# Side-chain replacements in a minibinder against C2-DOMAIN ABA-RELATED 2

The target is the protein C2-DOMAIN ABA-RELATED 2 from Japanese cedar, Cryptomeria japonica, or possibly one domain of it. The site spans several β-strands and the loops at both chain ends, mixing hydrophobic and charged side chains.

Target sequence: MAAAAAAILKLHISKGTDLAVRDMWTSDPYVVVRLGHQKVKTRVVKNNLNPVWDEDLTLFVPHSEPLVLKLEVFDKDRMSKDDQMGNGEVDLGDLASAARMLKTSPAQSLAMKNKEGSPCIKCVDGHMVQQVFLDLQNVESGQLELHIKWVDFTH

Starting minibinder, 77 residues: METYELDGYKVELRIVEVEKNVPGIAAIKFPDGNYIFAYFENGELKEAIAENEKYAPIFDKFAKFGFKEYKKLVKEQ

Folding the sequences together gives this model.
């Protein structure tokens, strides 16, 4: 019997770079991540347009929901209206496929990833990890760096 | 996130998704940055895993600890 969730996702939100200014005298960025109905967020890094969070967030992978992470960066000092410092999405399809391949055919999972010339997904200590550099949308500048680790309950 | 000491390890515990009938997770972080995860559903501990197998000998004890803390939070709601 498989677990009720397919996996745990361990998100390491590393840093933001060159985030867009929303308030001339303060910028206190934090990241909100959604997967379906799940919502998790980082701590706030005060007064910094190149914040380093280096923070782990945890989500579970539901059976029946789309595998798309939605990320939003906010400036904390906007109490009545959320001013976004950008947003983006990460499709987890390739990571999920790599994780399934690793469970059933470890040698073939490596060949599949190299075929497309996409080295951003690799195996670390028996778990598939995707490194993401996410260019933020709907803003004039900004990038997030994160790692997504797929942790299976069943080996 | 709260810090605890159990079996000589100083760990950080975070309970994620604490609502009735919503799956929950205990994320237990060890000093070396590795985790033990415990998954809860319908008020029951369903599964646990040590991210690094070096903690496999002790993951059951730590998962039960996380579940105990989870139950405290569910009761308080």
């Amino acid at each position: 019997m498989a677990a009720a969730a397919a996996a745990i996702l361990k998100l390491h939100i590393s840093k933001g770079t060159d985030l867009a200014v929303r308030d001339m005298w303060t910028s206190d960025p934090y990241v909100v991540v959604r997967l379906g109905h799940q919502k998790v967020k980082t701590r706030v890094v005060k007064n910094n347009l190149n914040p380093v969070w280096d923070e782990d967030l945890t989500l579970f992978v539901p059976h029946s929901e789309p595998l798309v992470l939605k990320l939003e960066v906010f400036d904390k000092d906007r109490m009545s209206k959320d001013d976004q410092m950008g947003n983006g999405e990460v499709d987890l399809g390739d990571l999920a496929s790599a994780a399934r391949m690793l469970k059933t055919s470890p040698a073939q999972s490596l060949a599949m990833k190299n075929k497309e010339g996409s080295p951003c997904i690799k195996c670390v200590d028996g778990h598939m990890v995707q490194q993401v550099f996410l260019d933020l949308q709907n803003v004039e500048s900004g990038q997030l760096e994160l790692h997504i680790k797929w942790v299976d309950f069943t080996h | 996130m709260e810090t605890y000491e159990l079996d000589g390890y100083k760990v950080e515990l975070r309970i994620v998704e604490v609502e009735k009938n919503v799956p929950g997770i205990a994320a237990i972080k060890f000093p070396d940055g590795n985790y033990i995860f415990a998954y809860f559903e319908n008020g029951e501990l369903k599964e646990a895993i040590a991210e690094n197998e070096k903690y496999a000998p002790i993951f059951d004890k730590f998962a039960k600890f996380g579940f105990k803390e989870y139950k405290k939070l569910v009761k308080e709601q």

Every structure and binding effect here is computed, not measured. Each mutant is made from and compared with the parent, the best design so far.

## 1. Tyr39→Ala and Glu41→Tyr

Both replacements lie in binder strand 4, whose contacts are unknown because the starting design has no reliable pose. The pair is predicted to be deleterious. The mutant cannot be placed either, leaving no structural explanation.

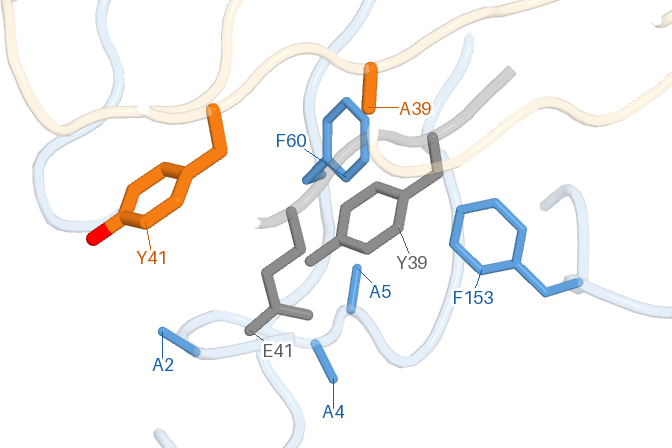
Tyr39→Ala and Glu41→Tyr, with old side chains gray, new ones orange, and target residues including Ala5, Phe60 and Phe153 blue. Dashes in these pictures mark polar contacts in a single prediction; the discussion ignores those that don't recur across predictions.

## 2. Gly33→Gln and Tyr35→Thr

In the same strand, a glycine gains a polar side chain and an aromatic ring is removed. The predicted effect is neutral. The pose remains uncertain, and the parent stays.

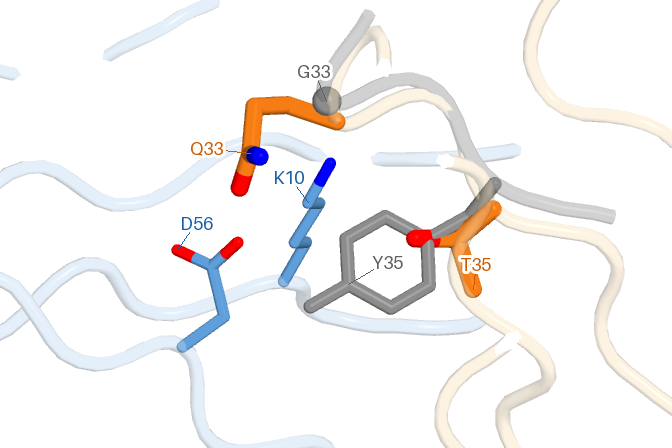
Gly33→Gln and Tyr35→Thr with target Lys10 and Asp56.

## 3. Glu41→Asp

This replacement shortens a strand 4 acid by one methylene. It is predicted to be tolerated, but docking is still unresolved and it is not kept.

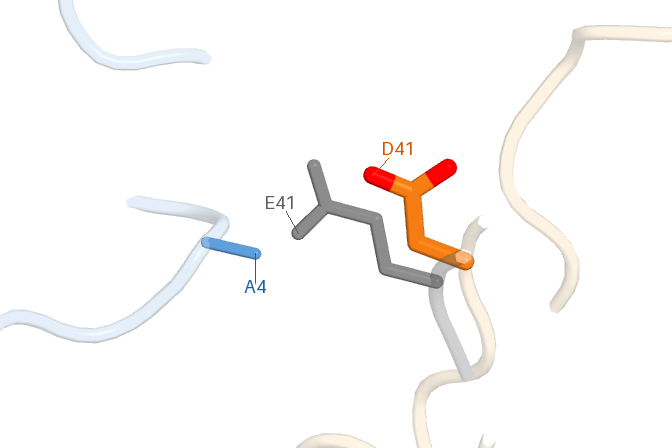
Glu41→Asp with target Ala4.

## 4. Phe59→Leu

In binder helix 1, a ring with no assignable contacts becomes a smaller aliphatic group. Predicted affinity rises, and this mutant becomes the parent. The complex now has a defined pose, although binder Leu59 makes no consistent target contact. The effect may be indirect, perhaps through how the helix sits against the binder's sheet.

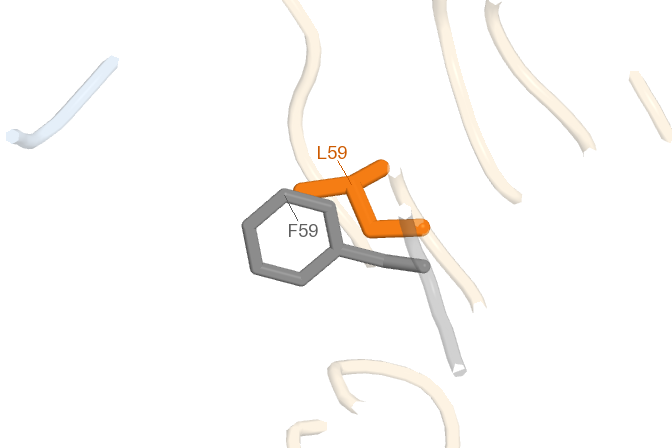
Phe59→Leu, with no target residue near enough to draw.

## 5. Glu17→Ala and Glu51→Asp

Both are binder loop positions. Glu17 grazes target Lys39, while Glu51 lies against target Lys10 and Lys149, forms salt bridges with both, and hydrogen-bonds through its backbone to target His127. The pair is expected to hurt. The pose becomes uncertain, possibly because aspartate cannot reach both lysines, though neither replacement is tested alone.

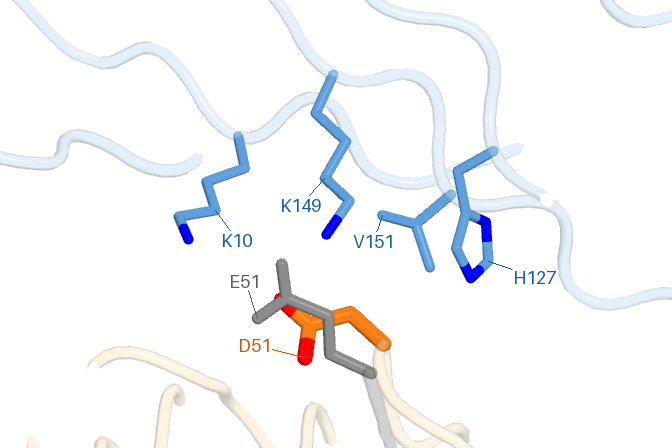
Glu51→Asp with target Lys10, His127, Lys149 and Val151.

## 6. Tyr35→Arg and Phe37→Lys

On strand 4, Tyr35 rests against target Lys10 and Asp56, hydrogen-bonding to the latter, and Phe37 covers target Ile8, Lys10 and Thr58. Predicted affinity falls steeply, and no reliable pose remains. Two rings are gone, and the new positive charges probably repel target Lys10.

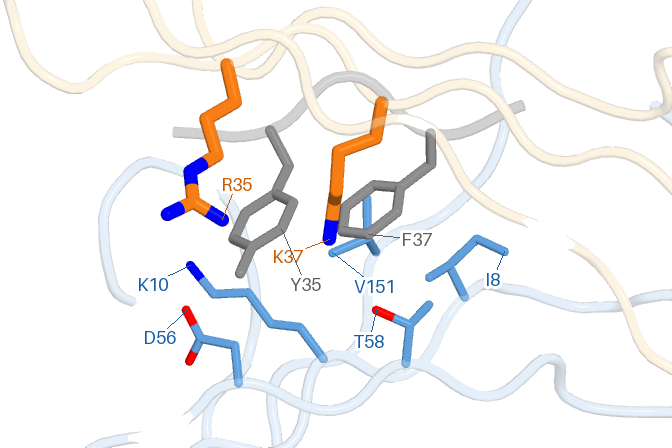
Tyr35→Arg and Phe37→Lys overlaid on the parent's pose, with target Ile8, Lys10, Asp56 and Thr58.

## 7. Phe37→Ile

Here only the ring over target Ile8, Lys10 and Thr58 changes, and the position stays hydrophobic. This is predicted to be severely damaging. The binder loses its defined placement, suggesting that a β-branched side chain cannot substitute for the broad, flat ring.

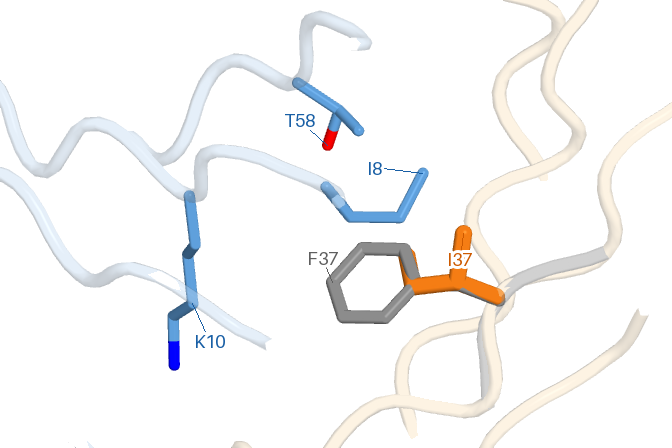
Phe37→Ile overlaid on the parent's pose, with target Ile8, Lys10 and Thr58.

## 8. Glu47→Tyr

Glu47, on binder strand 5, leans against target Phe153. Tyrosine is predicted to be strongly deleterious. Two rings could in principle stack, but no dependable pose emerges, perhaps because there is too little room beside the target's chain ends.

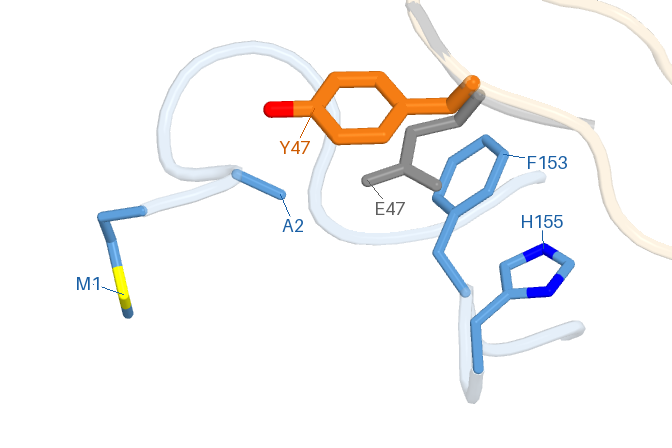
Glu47→Tyr with target Met1, Ala2, Phe153 and His155.

## 9. Glu47→Phe

The same neighbor of target Phe153 now receives a ring without a hydroxyl. Predicted affinity again falls sharply, and the pose is undefined. The likely problem is therefore the ring's bulk or the lost charge, which both mutants share.

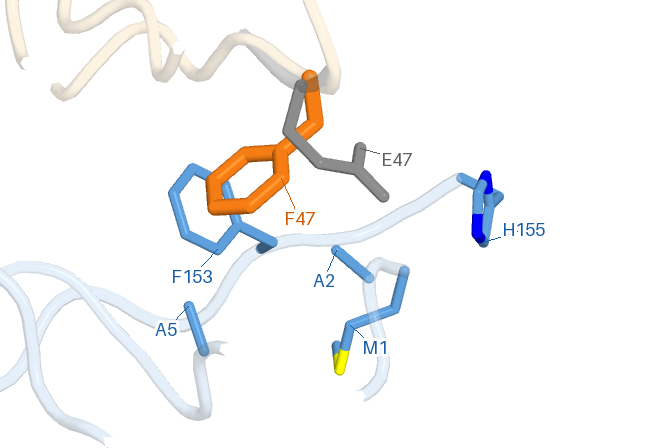
Glu47→Phe overlaid on the parent's pose, with target Met1, Ala5, Phe153 and His155.

## 10. Lys29→Arg

Lys29, on binder strand 3, only brushes target Asp56. Arginine is predicted to be neutral and is not kept. It finds no lasting partner, consistent with a peripheral position where either base serves.

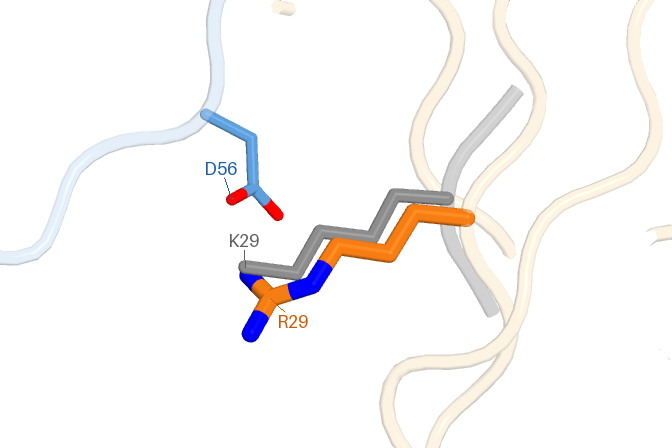
Lys29→Arg with target Asp56.

## 11. Glu47→Tyr and Ile49→Trp

Both strand 5 residues contact target Phe153, and Ile49 also meets target Val151. The pair is expected to hurt badly, and the binder cannot be reliably placed. Crowding is plausible, but Glu47→Tyr alone already does this, so the tryptophan's share is unknown.

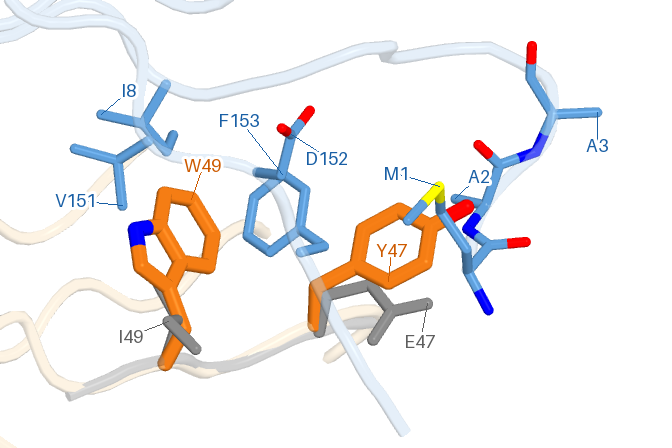
Glu47→Tyr and Ile49→Trp overlaid on the parent's pose, with target Ala3, Ile8, Val151 and Phe153.

## 12. Glu17→Gln and Ala48→Ile

Loop residue Glu17 skims target Lys39, and Ala48 on strand 5 just reaches target Phe153. The pair is predicted to be beneficial, and both replacements join the parent. Gln17 lightly contacts target Gln38, Lys39 and Phe60, while Ile48 remains marginal to Phe153. These contacts explain little; isoleucine's preference for β-strands may contribute, but neither change is isolated.

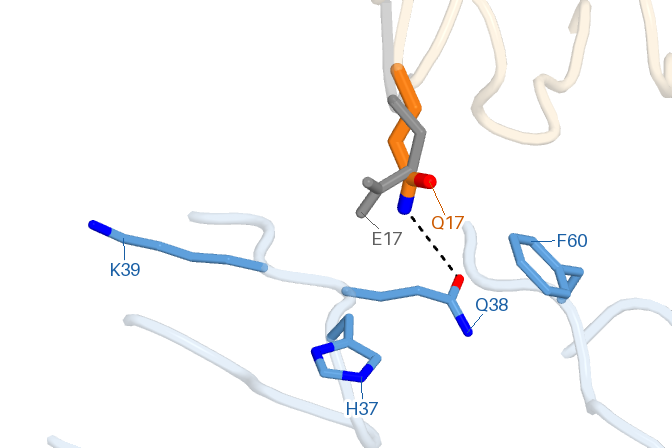
Glu17→Gln with target His37, Gln38, Lys39 and Phe60.

## 13. Tyr35→Glu and Leu59→Ile

Tyr35 lies against target Lys10 and hydrogen-bonds to Asp56, whereas binder Leu59 has no regular target partner. Predicted affinity falls. Glu35 forms a salt bridge with Lys10, and Ile59 stays out of steady contact. Elsewhere, binder Arg14 gains a hydrogen bond to target Thr58, and binder Ile25 loses contact with target Leu59. Lost packing may outweigh the polar gains, with either replacement responsible.

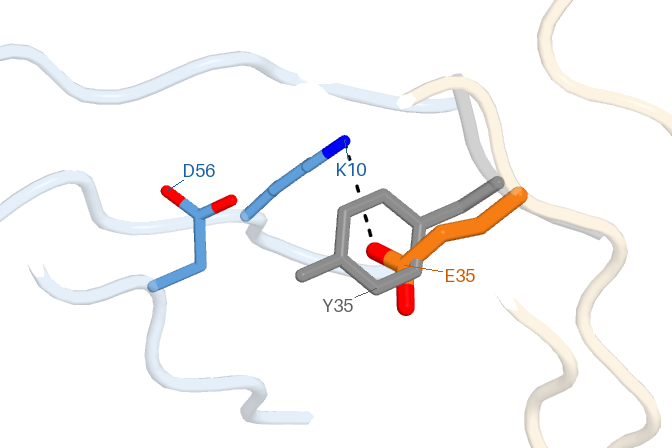
Tyr35→Glu with target Lys10 and Asp56.

## 14. Ile49→Ala

The strand 5 side chain against target Val151 and Phe153 is cut to a methyl group. This is predicted to be highly advantageous and is carried forward. Ala49 still meets Phe153, binder Ile48 gains a backbone-to-backbone hydrogen bond with target Thr154, and binder Leu59 now rests against that threonine. Less bulk probably lets the two main chains approach and pair.

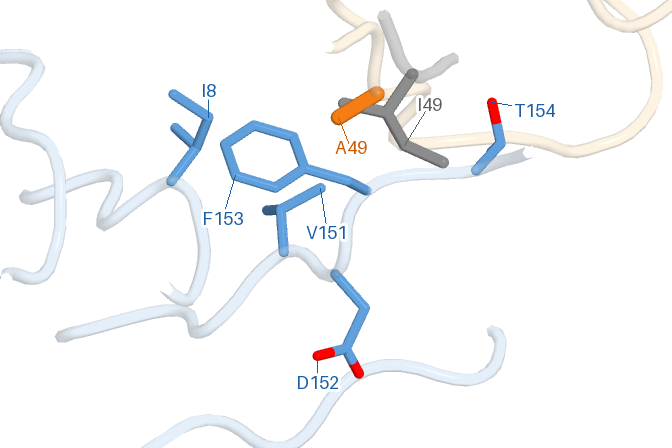
Ile49→Ala with target Ile8, Val151, Phe153 and Thr154.

## 15. Val16→Phe

Val16, on binder strand 2, makes only glancing contact with target Val40 and Thr58. Phenylalanine is predicted to be very damaging. The pose shifts and the ring settles against target Gln38. Binder Glu41, Glu51 and Leu59 lose their packing with target Ala4, Lys149 and Thr154, respectively, which probably costs more than the ring gains.

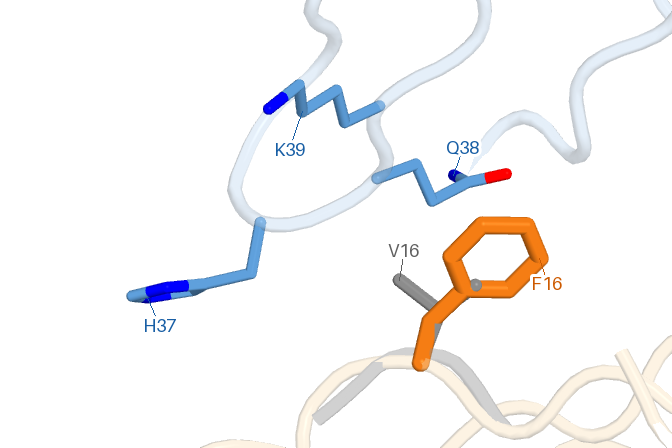
Val16→Phe with the parent overlaid on the new pose, beside target His37, Gln38 and Lys39.

## 16. Val16→Phe and Tyr35→Asp

The same replacement near target Val40 and Thr58 is combined with an aspartate in place of the tyrosine against target Lys10 and Asp56. Predicted affinity rises, and both are kept.

Phe16 now nestles among target Val40, Leu57 and Thr58. Asp35 forms a salt bridge with Lys10, despite lying near the like-charged Asp56. Binder Arg14 gains a salt bridge with target Glu55 and a hydrogen bond to the backbone of target Lys41, while binder Lys29 comes close to the positive Lys10.

Only Asp35 distinguishes this mutant from the previous one, so a shorter side chain there may allow a pose that accommodates Phe16. Whether it would help alone is untested.

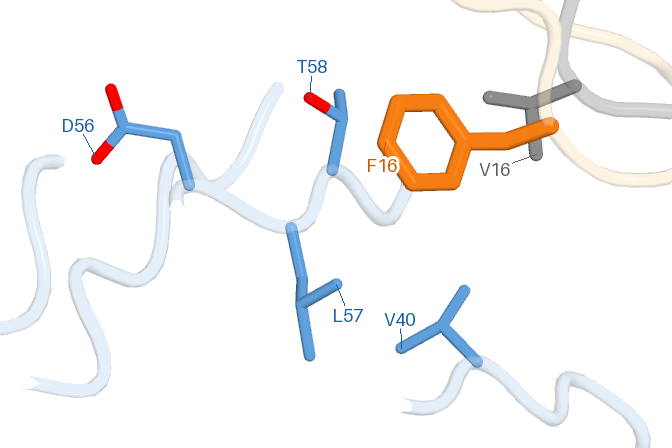
Val16→Phe with target Val40, Asp56, Leu57 and Thr58.

## 17. Phe37→Tyr and Glu51→Tyr

Phe37 covers target Ile8, Lys10, Thr58 and Val151, and Glu51 bridges target Lys10 and Lys149. The pair is predicted to be strongly deleterious, leaving no trustworthy pose. Burying a hydroxyl, removing the salt bridges, or both could be the cause.

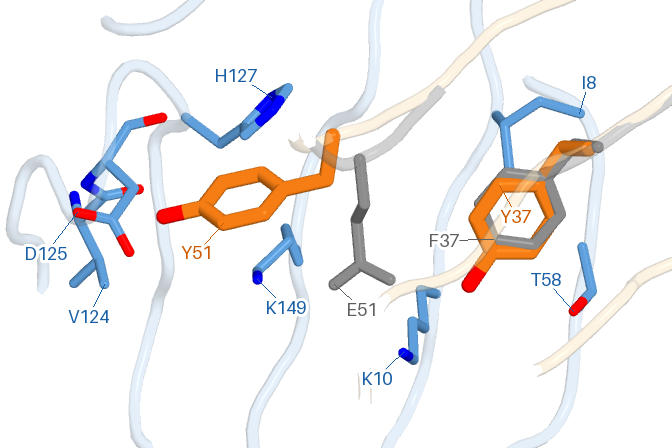
Phe37→Tyr and Glu51→Tyr overlaid on the parent's pose, with target Ile8, Lys10, Thr58, His127 and Lys149.

## What the target wants from a binder

The best design is mutant 16, predicted to bind far better than the start. It carries Val16→Phe, Glu17→Gln, Tyr35→Asp, Ala48→Ile, Ile49→Ala and Phe59→Leu.

Final sequence: METYELDGYKVELRIFQVEKNVPGIAAIKFPDGNDIFAYFENGELKEIAAENEKYAPILDKFAKFGFKEYKKLVKEQ

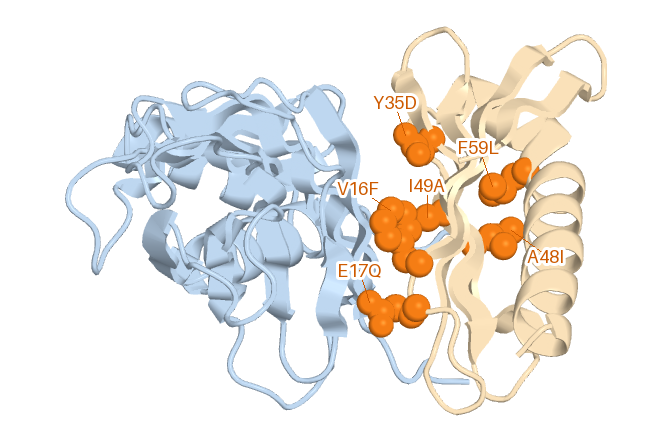
The final complex, with the target pale blue, the binder pale orange, and side chains that differ from the start as orange spheres.

The predictions favor a hydrophobic center, with binder Phe37 over target Ile8 and Thr58. Binder Pro23, Ile25 and Tyr39 extend it around target Phe60, though none is tested alone. Binder Phe16 is favored against target Val40 and Leu57 when accompanied by Asp35.

Around this center, the models favor complementary charges: binder Glu51 reaching target Lys10 and Lys149, Asp35 beside target Lys10, and Arg14 and Lys29 facing target Glu55 and Asp56. Near the target's C-terminus, they prefer a small residue at binder position 49, with the Ile48 backbone and the Leu59 side chain meeting target Thr154.

The binder changes they disfavor are rings at position 47, loss of the phenylalanine at 37, and Phe16 alongside Tyr35. Shortening or replacing Glu51 also looks unfavorable, although that evidence comes only from paired replacements.